How does a small helical protein grip a surface that is partly oily and partly polar? The site here sets aromatic and aliphatic side chains beside amides and charges, on helices and an adjoining loop, and a binder has to accommodate them all. The target is a hemerythrin-like domain-containing protein from Cyanophyceae, and the binder is an 82-residue miniprotein. Structures and outcomes alike are computer predictions, not measurements.

Target: MVATLDDTKRSAIAMEIADLKALQELLIATEEKLQPAVSGDTEISDRLNDFIRDDRENLAVIQEVLAKFDGGSVQPRDNIRQYIDQVNRLMDGTELTLYQKVSAYERIKHQAVMTGLIVHKASQVVGEDVKEAIGSLNQVNFKNRAHQEQLKGVMEVLGTRELTGKDPDQSVWARTQDAVAAVRGMFEGLTQ

Starting binder: QTPEQIFKSLKNDYYEVAIAFIDLLFGPKKGDPEFREEVRKNVLDLLERLRKFEGSEEDKEEVSRMISFLENFLKEYYGENQ

This is the structural model for those sequences.
Amino acid sequence: MVATLDDTKRSAIAMEIADLKALQELLIATEEKLQPAVSGDTEISDRLNDFIRDDRENLAVIQEVLAKFDGGSVQPRDNIRQYIDQVNRLMDGTELTLYQKVSAYERIKHQAVMTGLIVHKASQVVGEDVKEAIGSLNQVNFKNRAHQEQLKGVMEVLGTRELTGKDPDQSVWARTQDAVAAVRGMFEGLTQ
Amino acid sequence: QTPEQIFKSLKNDYYEVAIAFIDLLFGPKKGDPEFREEVRKNVLDLLERLRKFEGSEEDKEEVSRMISFLENFLKEYYGENQ
């Protein structure tokens, strides 16, 4: 339990973490909706499967952290709820192309990255008990940040294909994915 | 703080370095010498703390692997032997 933070500051941090939880739920839902549309591209499909596994693990970590702030009942802010509704309508509709849907999905990932960053930065200035309580979010933040860079490669392929009917140079895709995979292998291989 | 709490704290900081490494390769501060030096200093600080760690044999083995990676990281990206 985070005992040294006054109620207002604790509530504000808990609301940011609740927003992150809602964004992680949206990421998973969006990834699941996108899977059928990318099933014909093995590399993109495999990447999305990796993200789904990571995001499910991330959600569990976020839930555990939120519970430390009495945050099991804390709801995301209204603007986040409205954003989620808008994204769901777009993903369920036919107004956006696949590239445009993946672009919207990357923006969800970006929002999750920024929300996680803000919580992390706040923890550095309010005390050791908060820093300890939210520390496992660094793993969540790492995966979201890694996913974000990999998604830029996915967008490059899908965007080029949509605009030209051709895929970009395959070496650009491989280099981007290999560099991120190397970072992940180094840091995560030590614990698994 | 228990050894288990210290280990979790070190592991959390290790992932903070991992995020920074992605930002060195891809982020908007790619090529920024101040950011590059900040990351270097954070890695050196973390190494010092990892080298002092005392805990379970399992946790010490993981800490040893973290140390090895960070030393190789400094060698490869900063040209430093630690």

The binder's first helix makes most of the contacts, helped by the loop after it and by the third helix. Every target residue discussed is numbered above 100, and every lower number belongs to the binder. Each step mutates the running best, initially the starting design, and is compared with it.

What happens if lysine 11 goes to isoleucine and alanine 18 to arginine? On the first helix, Lys11 only grazes the target's Gln139 and Thr191, while Ala18 rests against Phe142 and Phe187. Predicted binding is essentially unchanged, and neither mutation is kept. Ile11 finds no steady partner, and Arg18 lies on Phe142 and hydrogen-bonds to the backbone of Val183. The binder shifts, losing some contacts and gaining others, which may roughly cancel.

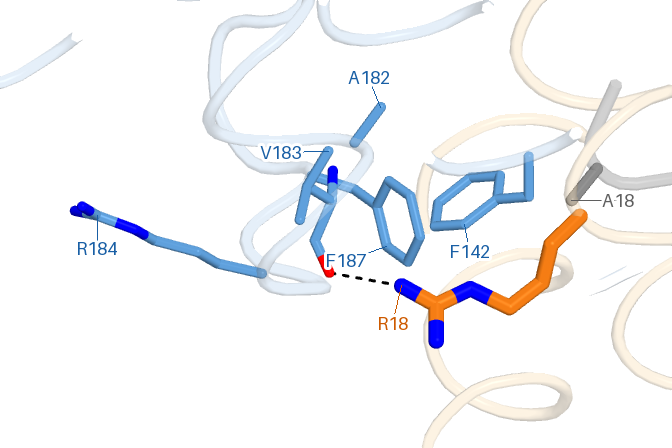
Alanine 18 to arginine near the target's Phe142, Val183 and Phe187, with the old side chain gray, the new one orange and target residues blue. These views use one predicted model apiece and draw its polar contacts as dashes; the text goes by what most predictions agree on, which may be fewer bonds.

What about phenylalanine 26 to leucine? This loop residue lays its ring against the target's Glu149 and Val180. The mutation is predicted to impair binding and is dropped. Leucine still touches Glu149 but loses Val180, so the smaller side chain probably cannot span the patch that the ring covers.

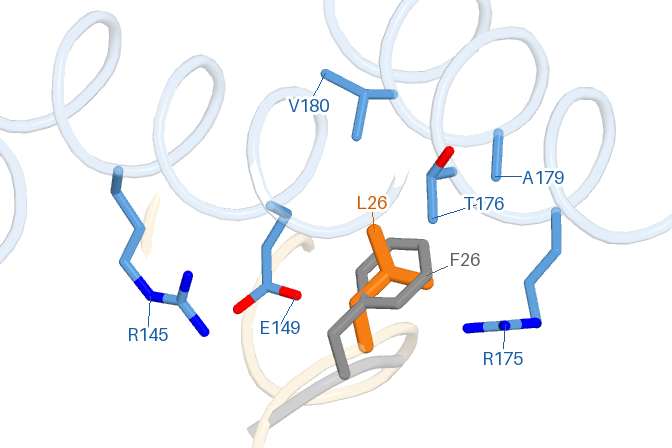
Phenylalanine 26 to leucine, with the target's Glu149, Thr176, Ala179 and Val180.

How does the design respond to changing serine 9 to arginine? Ser9, early in the first helix, has no lasting contact with the target. The change is computed to be neutral and is not retained. Arg9 does form salt bridges with the target's Glu128 and Glu132, but exposed ion pairs often yield little, since water already solvates both partners well.

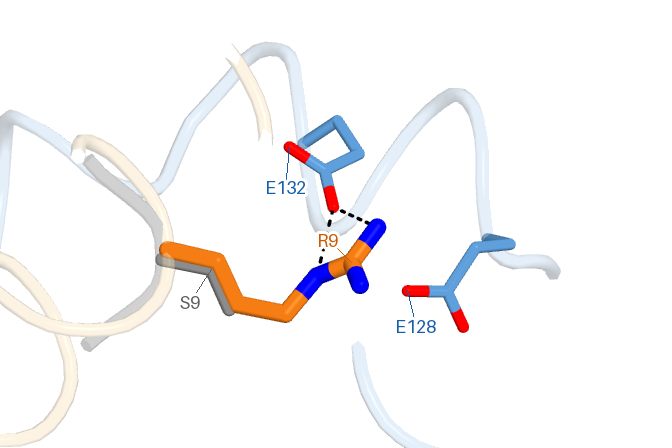
Serine 9 to arginine, with the target's Glu128 and Glu132.

Suppose glutamate 58 goes to lysine? Glu58 sits on the third helix without a steady target partner. Computed binding stays about level, so glutamate remains. Lysine finds no partner either, and although a few contacts rearrange around the target's Phe187, this charge seems too remote to matter.

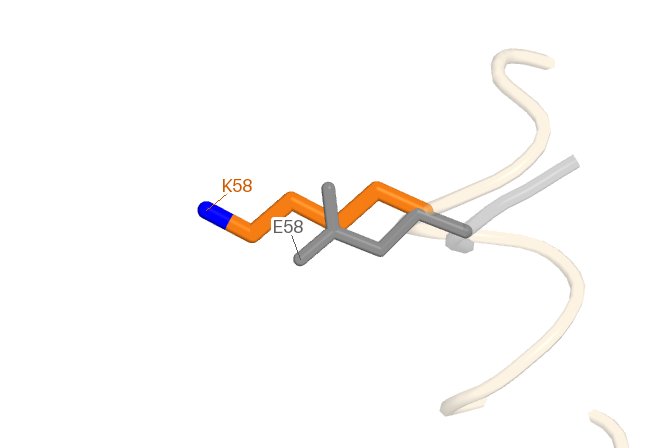
Glutamate 58 to lysine, with no target residue near enough to be drawn.

What follows from glutamine 5 to lysine together with asparagine 12 to tyrosine? Both lie on the first helix, where Gln5 makes no steady contact and Asn12 touches the target's Gly135 and has a backbone hydrogen bond with Asn138. The pair makes no appreciable difference to predicted binding and is set aside. Lys5 reaches Glu132, while Tyr12 keeps the old interactions, hydrogen-bonds to His120 and leans on Lys131. A broader footprint on this polar region apparently need not bring a gain.

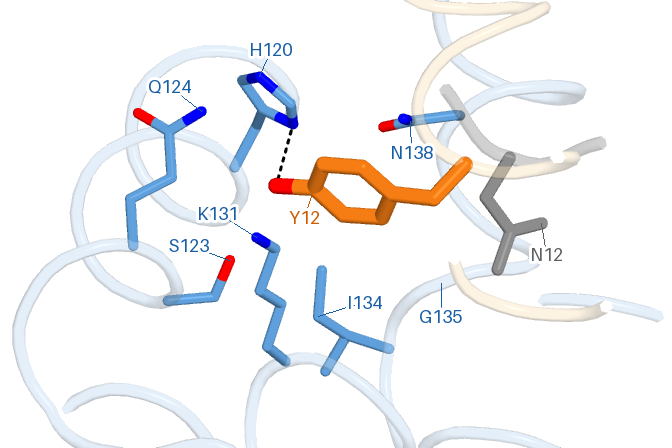
Asparagine 12 to tyrosine, with the target's His120, Lys131, Gly135 and Asn138.

And tyrosine 15 to alanine with phenylalanine 26 to tyrosine? Tyr15, midway along the first helix, covers the target's Asn138, Gln139 and Phe142, and Phe26 lies on Glu149 and Val180. This combination is computed to be unfavorable and is discarded. Ala15 touches Asn138, Gln139 and Phe187 but not Phe142, and Tyr26, like leucine before it, loses Val180. Either loss could be responsible. Since tyrosine is no smaller than phenylalanine, size alone does not explain what keeps position 26 on Val180.

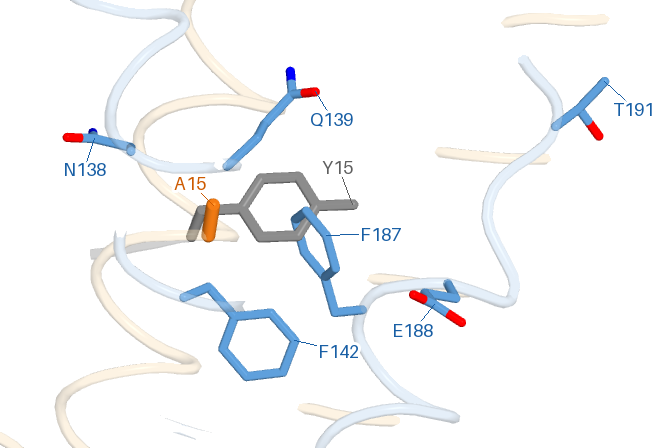
Tyrosine 15 to alanine, with the target's Asn138, Gln139, Phe142 and Phe187.

What does glutamate 62 to lysine do? Glu62, on the third helix, holds no steady contact with the target. The prediction for binding hardly moves, and the starting design remains the running best. Lys62 only brushes Leu190 and Gln192 in the target's terminal loop, presumably too lightly to count.

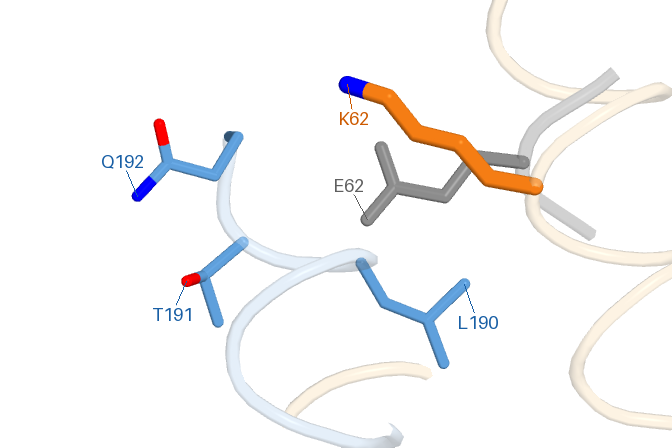
Glutamate 62 to lysine, with the target's Leu190, Thr191 and Gln192.

What if alanine 18 goes to glycine and glutamate 62 to arginine? The methyl group of Ala18 meets the target's Phe142 and Phe187, whereas Glu62 has no regular partner. Together these mutations are predicted to improve binding, and both enter the running best. Gly18 lies only lightly against Phe142, Val183 and Phe187, and Arg62 skims Leu190. Elsewhere, the binder's Tyr14 gains a hydrogen bond to the backbone of Met186, and its Phe69 leaves Phe187.

Glycine usually costs a helix some stability, but removing the methyl may let the target's rings settle differently against the binder. Arginine might also suit the terminal loop better than glutamate or lysine. Neither mutation is tested alone, so the credit belongs to the pair.

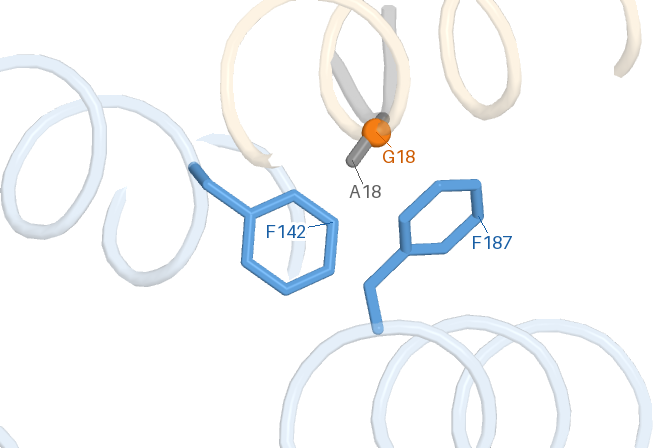
Alanine 18 to glycine, with the target's Phe142 and Phe187.

Where do isoleucine 19 to tyrosine and phenylalanine 73 to glutamate lead? Ile19, on the first helix, fits against the target's Asn141 and Phe142, and Phe73, on the third, just reaches Met186. The pair is predicted to impair binding severely and is not kept. No reliable bound arrangement emerges, so there are no new contacts to read. Tyrosine may crowd the interface, or glutamate may disturb the binder's own packing.

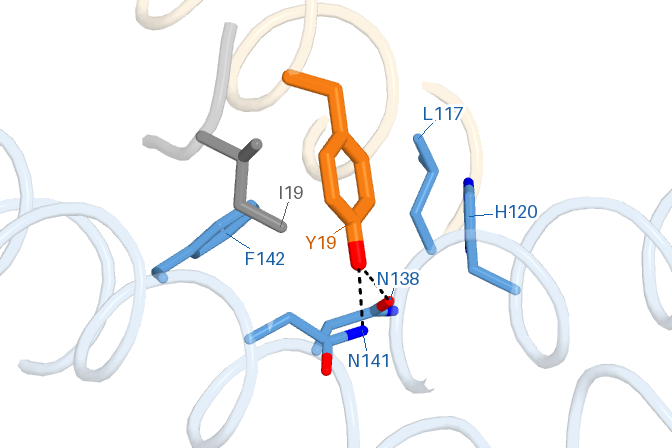
Isoleucine 19 to tyrosine, with the target's His120, Asn138, Asn141 and Phe142.

How does the binder fare with tyrosine 15 to serine and leucine 25 to glutamate? In the running best, Tyr15 spreads over the target's Asn138, Gln139, Phe142, Phe187 and Glu188, while Leu25, at the end of the first helix, grazes Val183. The result is computed to be strongly unfavorable, and both mutations are dropped. Ser15 keeps only Asn138 and Gln139, and Glu25 has no steady contact. The binder's Tyr14 also loses Phe187, and Phe21 and Ile22 lose Val183. Both variants that shrink Tyr15 give up its contact with Phe142, which suggests that the ring matters, though each carries a second mutation.

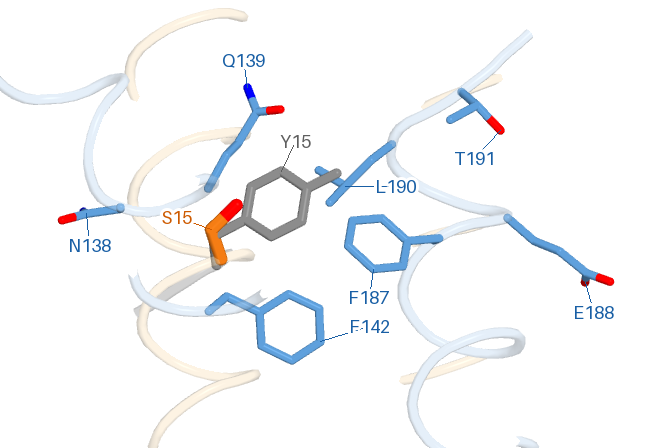
Tyrosine 15 to serine, with the target's Asn138, Gln139, Phe142, Phe187 and Glu188.

What comes of phenylalanine 21 to methionine? From the first helix, Phe21 presses on the target's Val183 and Phe187. Binding is predicted to be much the same, and phenylalanine stays. Met21 holds Val183 without Phe187, while the binder's Phe26 picks up Ala179. A flexible nonpolar chain seems an adequate substitute for this ring.

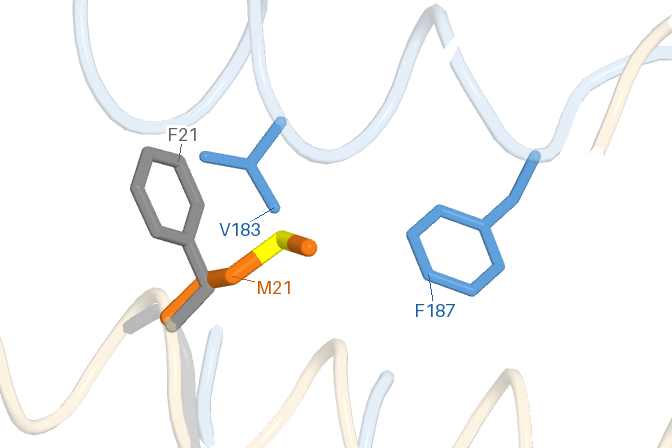
Phenylalanine 21 to methionine, with the target's Val183 and Phe187.

What is the effect of tyrosine 14 to glutamate with leucine 70 to methionine? Tyr14 on the first helix and Leu70 on the third both touch the target's Phe187, and Tyr14 also hydrogen-bonds to the backbone of Met186. A large loss of binding is predicted, so the running best stands. The complex cannot be modelled with confidence. Placing a carboxylate against a nonpolar patch is a plausible cause, because it must shed water with little in return, but Met70 may contribute too.

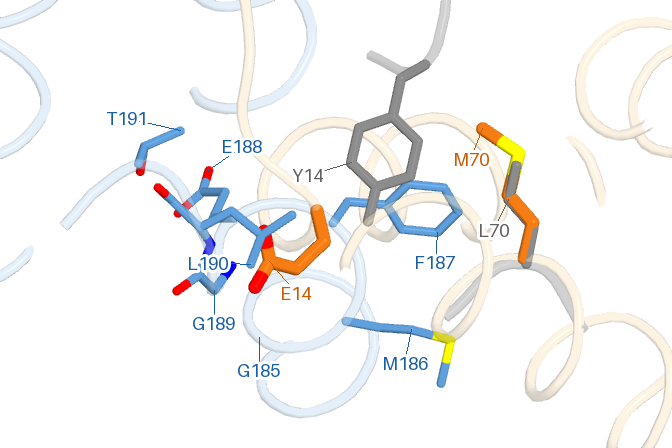
Tyrosine 14 to glutamate and leucine 70 to methionine, laid onto the earlier design's pose, with the target's Met186, Phe187 and Leu190.

Now, what about isoleucine 19 to leucine and phenylalanine 21 to histidine? Ile19 contacts the target's Asn141 and Phe142, and Phe21 contacts Val183 and Phe187. These mutations are computed to be unfavorable and are left behind. Leu19 trades Asn141 for Arg145, and His21 retains only Val183. Methionine also loses Phe187 with no predicted penalty, so that loss alone is an unlikely explanation. Histidine's polarity or the altered branching at position 19 is more plausible.

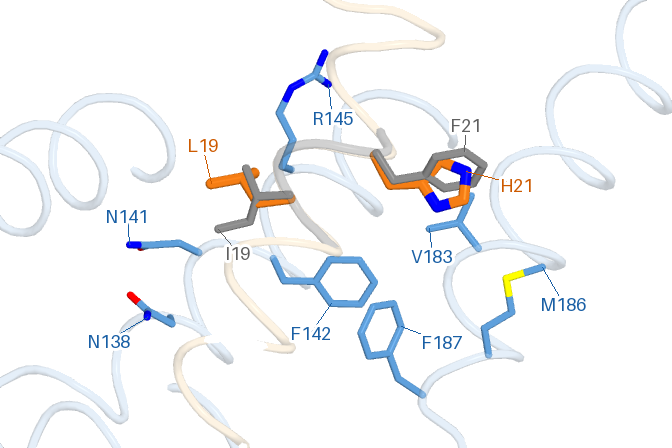
Isoleucine 19 to leucine and phenylalanine 21 to histidine, with the target's Asn141, Phe142, Arg145, Val183 and Phe187.

What happens with lysine 11 to glutamine and asparagine 12 to threonine? Lys11 is in glancing contact with the target's Gln139 and Thr191, and Asn12 sits on Gly135 with its backbone hydrogen bond to Asn138. The two are predicted to impair binding greatly, and neither is adopted. Gln11 brushes Leu190, while Thr12 keeps the old interactions and adds a hydrogen bond to the backbone of Gly135. These contacts do not explain the drop. Threonine's branching can strain a helix, but that is conjecture here.

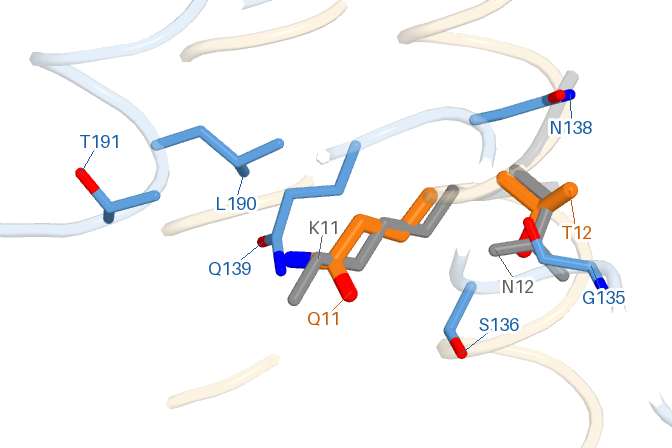
Asparagine 12 to threonine and lysine 11 to glutamine, with the target's Gly135, Asn138, Gln139 and Leu190.

Suppose phenylalanine 69 goes to glutamate? In the running best, this third-helix ring touches the target's Met186. The mutation is computed to be favorable and is carried forward. Glu69 still lies against Met186 and makes no salt bridge with the target, so its contacts leave the gain unexplained. Perhaps the position is partly exposed, allowing glutamate's methylene groups to meet the methionine while its charge stays in water.

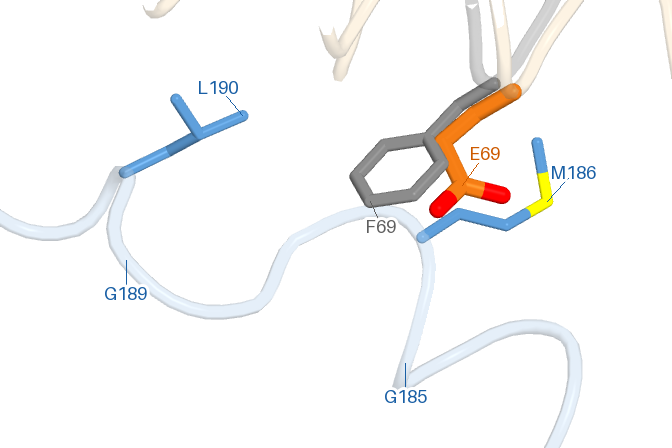
Phenylalanine 69 to glutamate, with the target's Gly185, Met186, Gly189 and Leu190.

And if glutamate 69 then goes to isoleucine? Glu69 has the target's Met186 as its partner. This change is predicted to impair binding, so glutamate is retained. Ile69 also touches Met186, but the binder's Tyr14 loses both its packing and its hydrogen bond there, and Lys11 loses a hydrogen bond to the backbone of Leu190. With glutamate favored over two hydrophobic residues, position 69 may act mainly through how the neighboring interface settles.

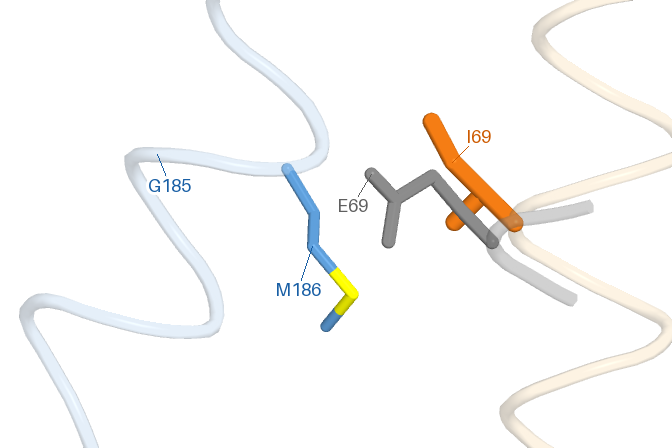
Glutamate 69 to isoleucine, with the target's Gly185 and Met186.

The best design overall carries alanine 18 to glycine, glutamate 62 to arginine and phenylalanine 69 to glutamate. It is predicted to bind far better than the starting design, and its interface is modelled with confidence.

Final binder: QTPEQIFKSLKNDYYEVGIAFIDLLFGPKKGDPEFREEVRKNVLDLLERLRKFEGSEEDKERVSRMISELENFLKEYYGENQ

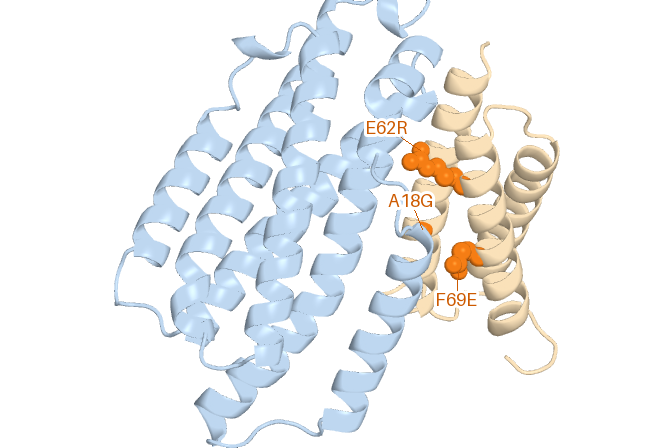
The whole final complex, with the target pale blue, the binder pale orange and the side chains that differ from the start as orange spheres.

So what does this target want from a binder? The predictions favor a first helix that presents aromatic and other nonpolar side chains to the target's Phe142, Val183, Met186 and Phe187. The binder's Tyr14 packs on Met186, Phe187 and Leu190 and hydrogen-bonds to the Met186 backbone, Tyr15 spans both phenylalanines, and Ile19 meets Asn141 and Phe142. Position 21 accepts phenylalanine or methionine, and in the loop phenylalanine is favored at 26, where it reaches Val180.

Around this core, the final model has the binder's Lys11 hydrogen-bonded to the target's terminal loop, Asn12 to Asn138 and Glu16 to His120, with Asp23 paired to Arg145 and Ile22 against Val183. Positions 16, 22 and 23 are never varied, so their importance is untested. The predictions also favor Gly18 together with Arg62, and glutamate over phenylalanine or isoleucine at 69.

They argue against leucine at 26 and, less directly because the mutations come in pairs, against shrinking Tyr15, charging position 14, replacing Ile19, making position 21 polar, or combining Gln11 with Thr12. Extra salt bridges and hydrogen bonds at the polar rim bring no computed gain in these steps, so the predictions favor preserving the aromatic core first.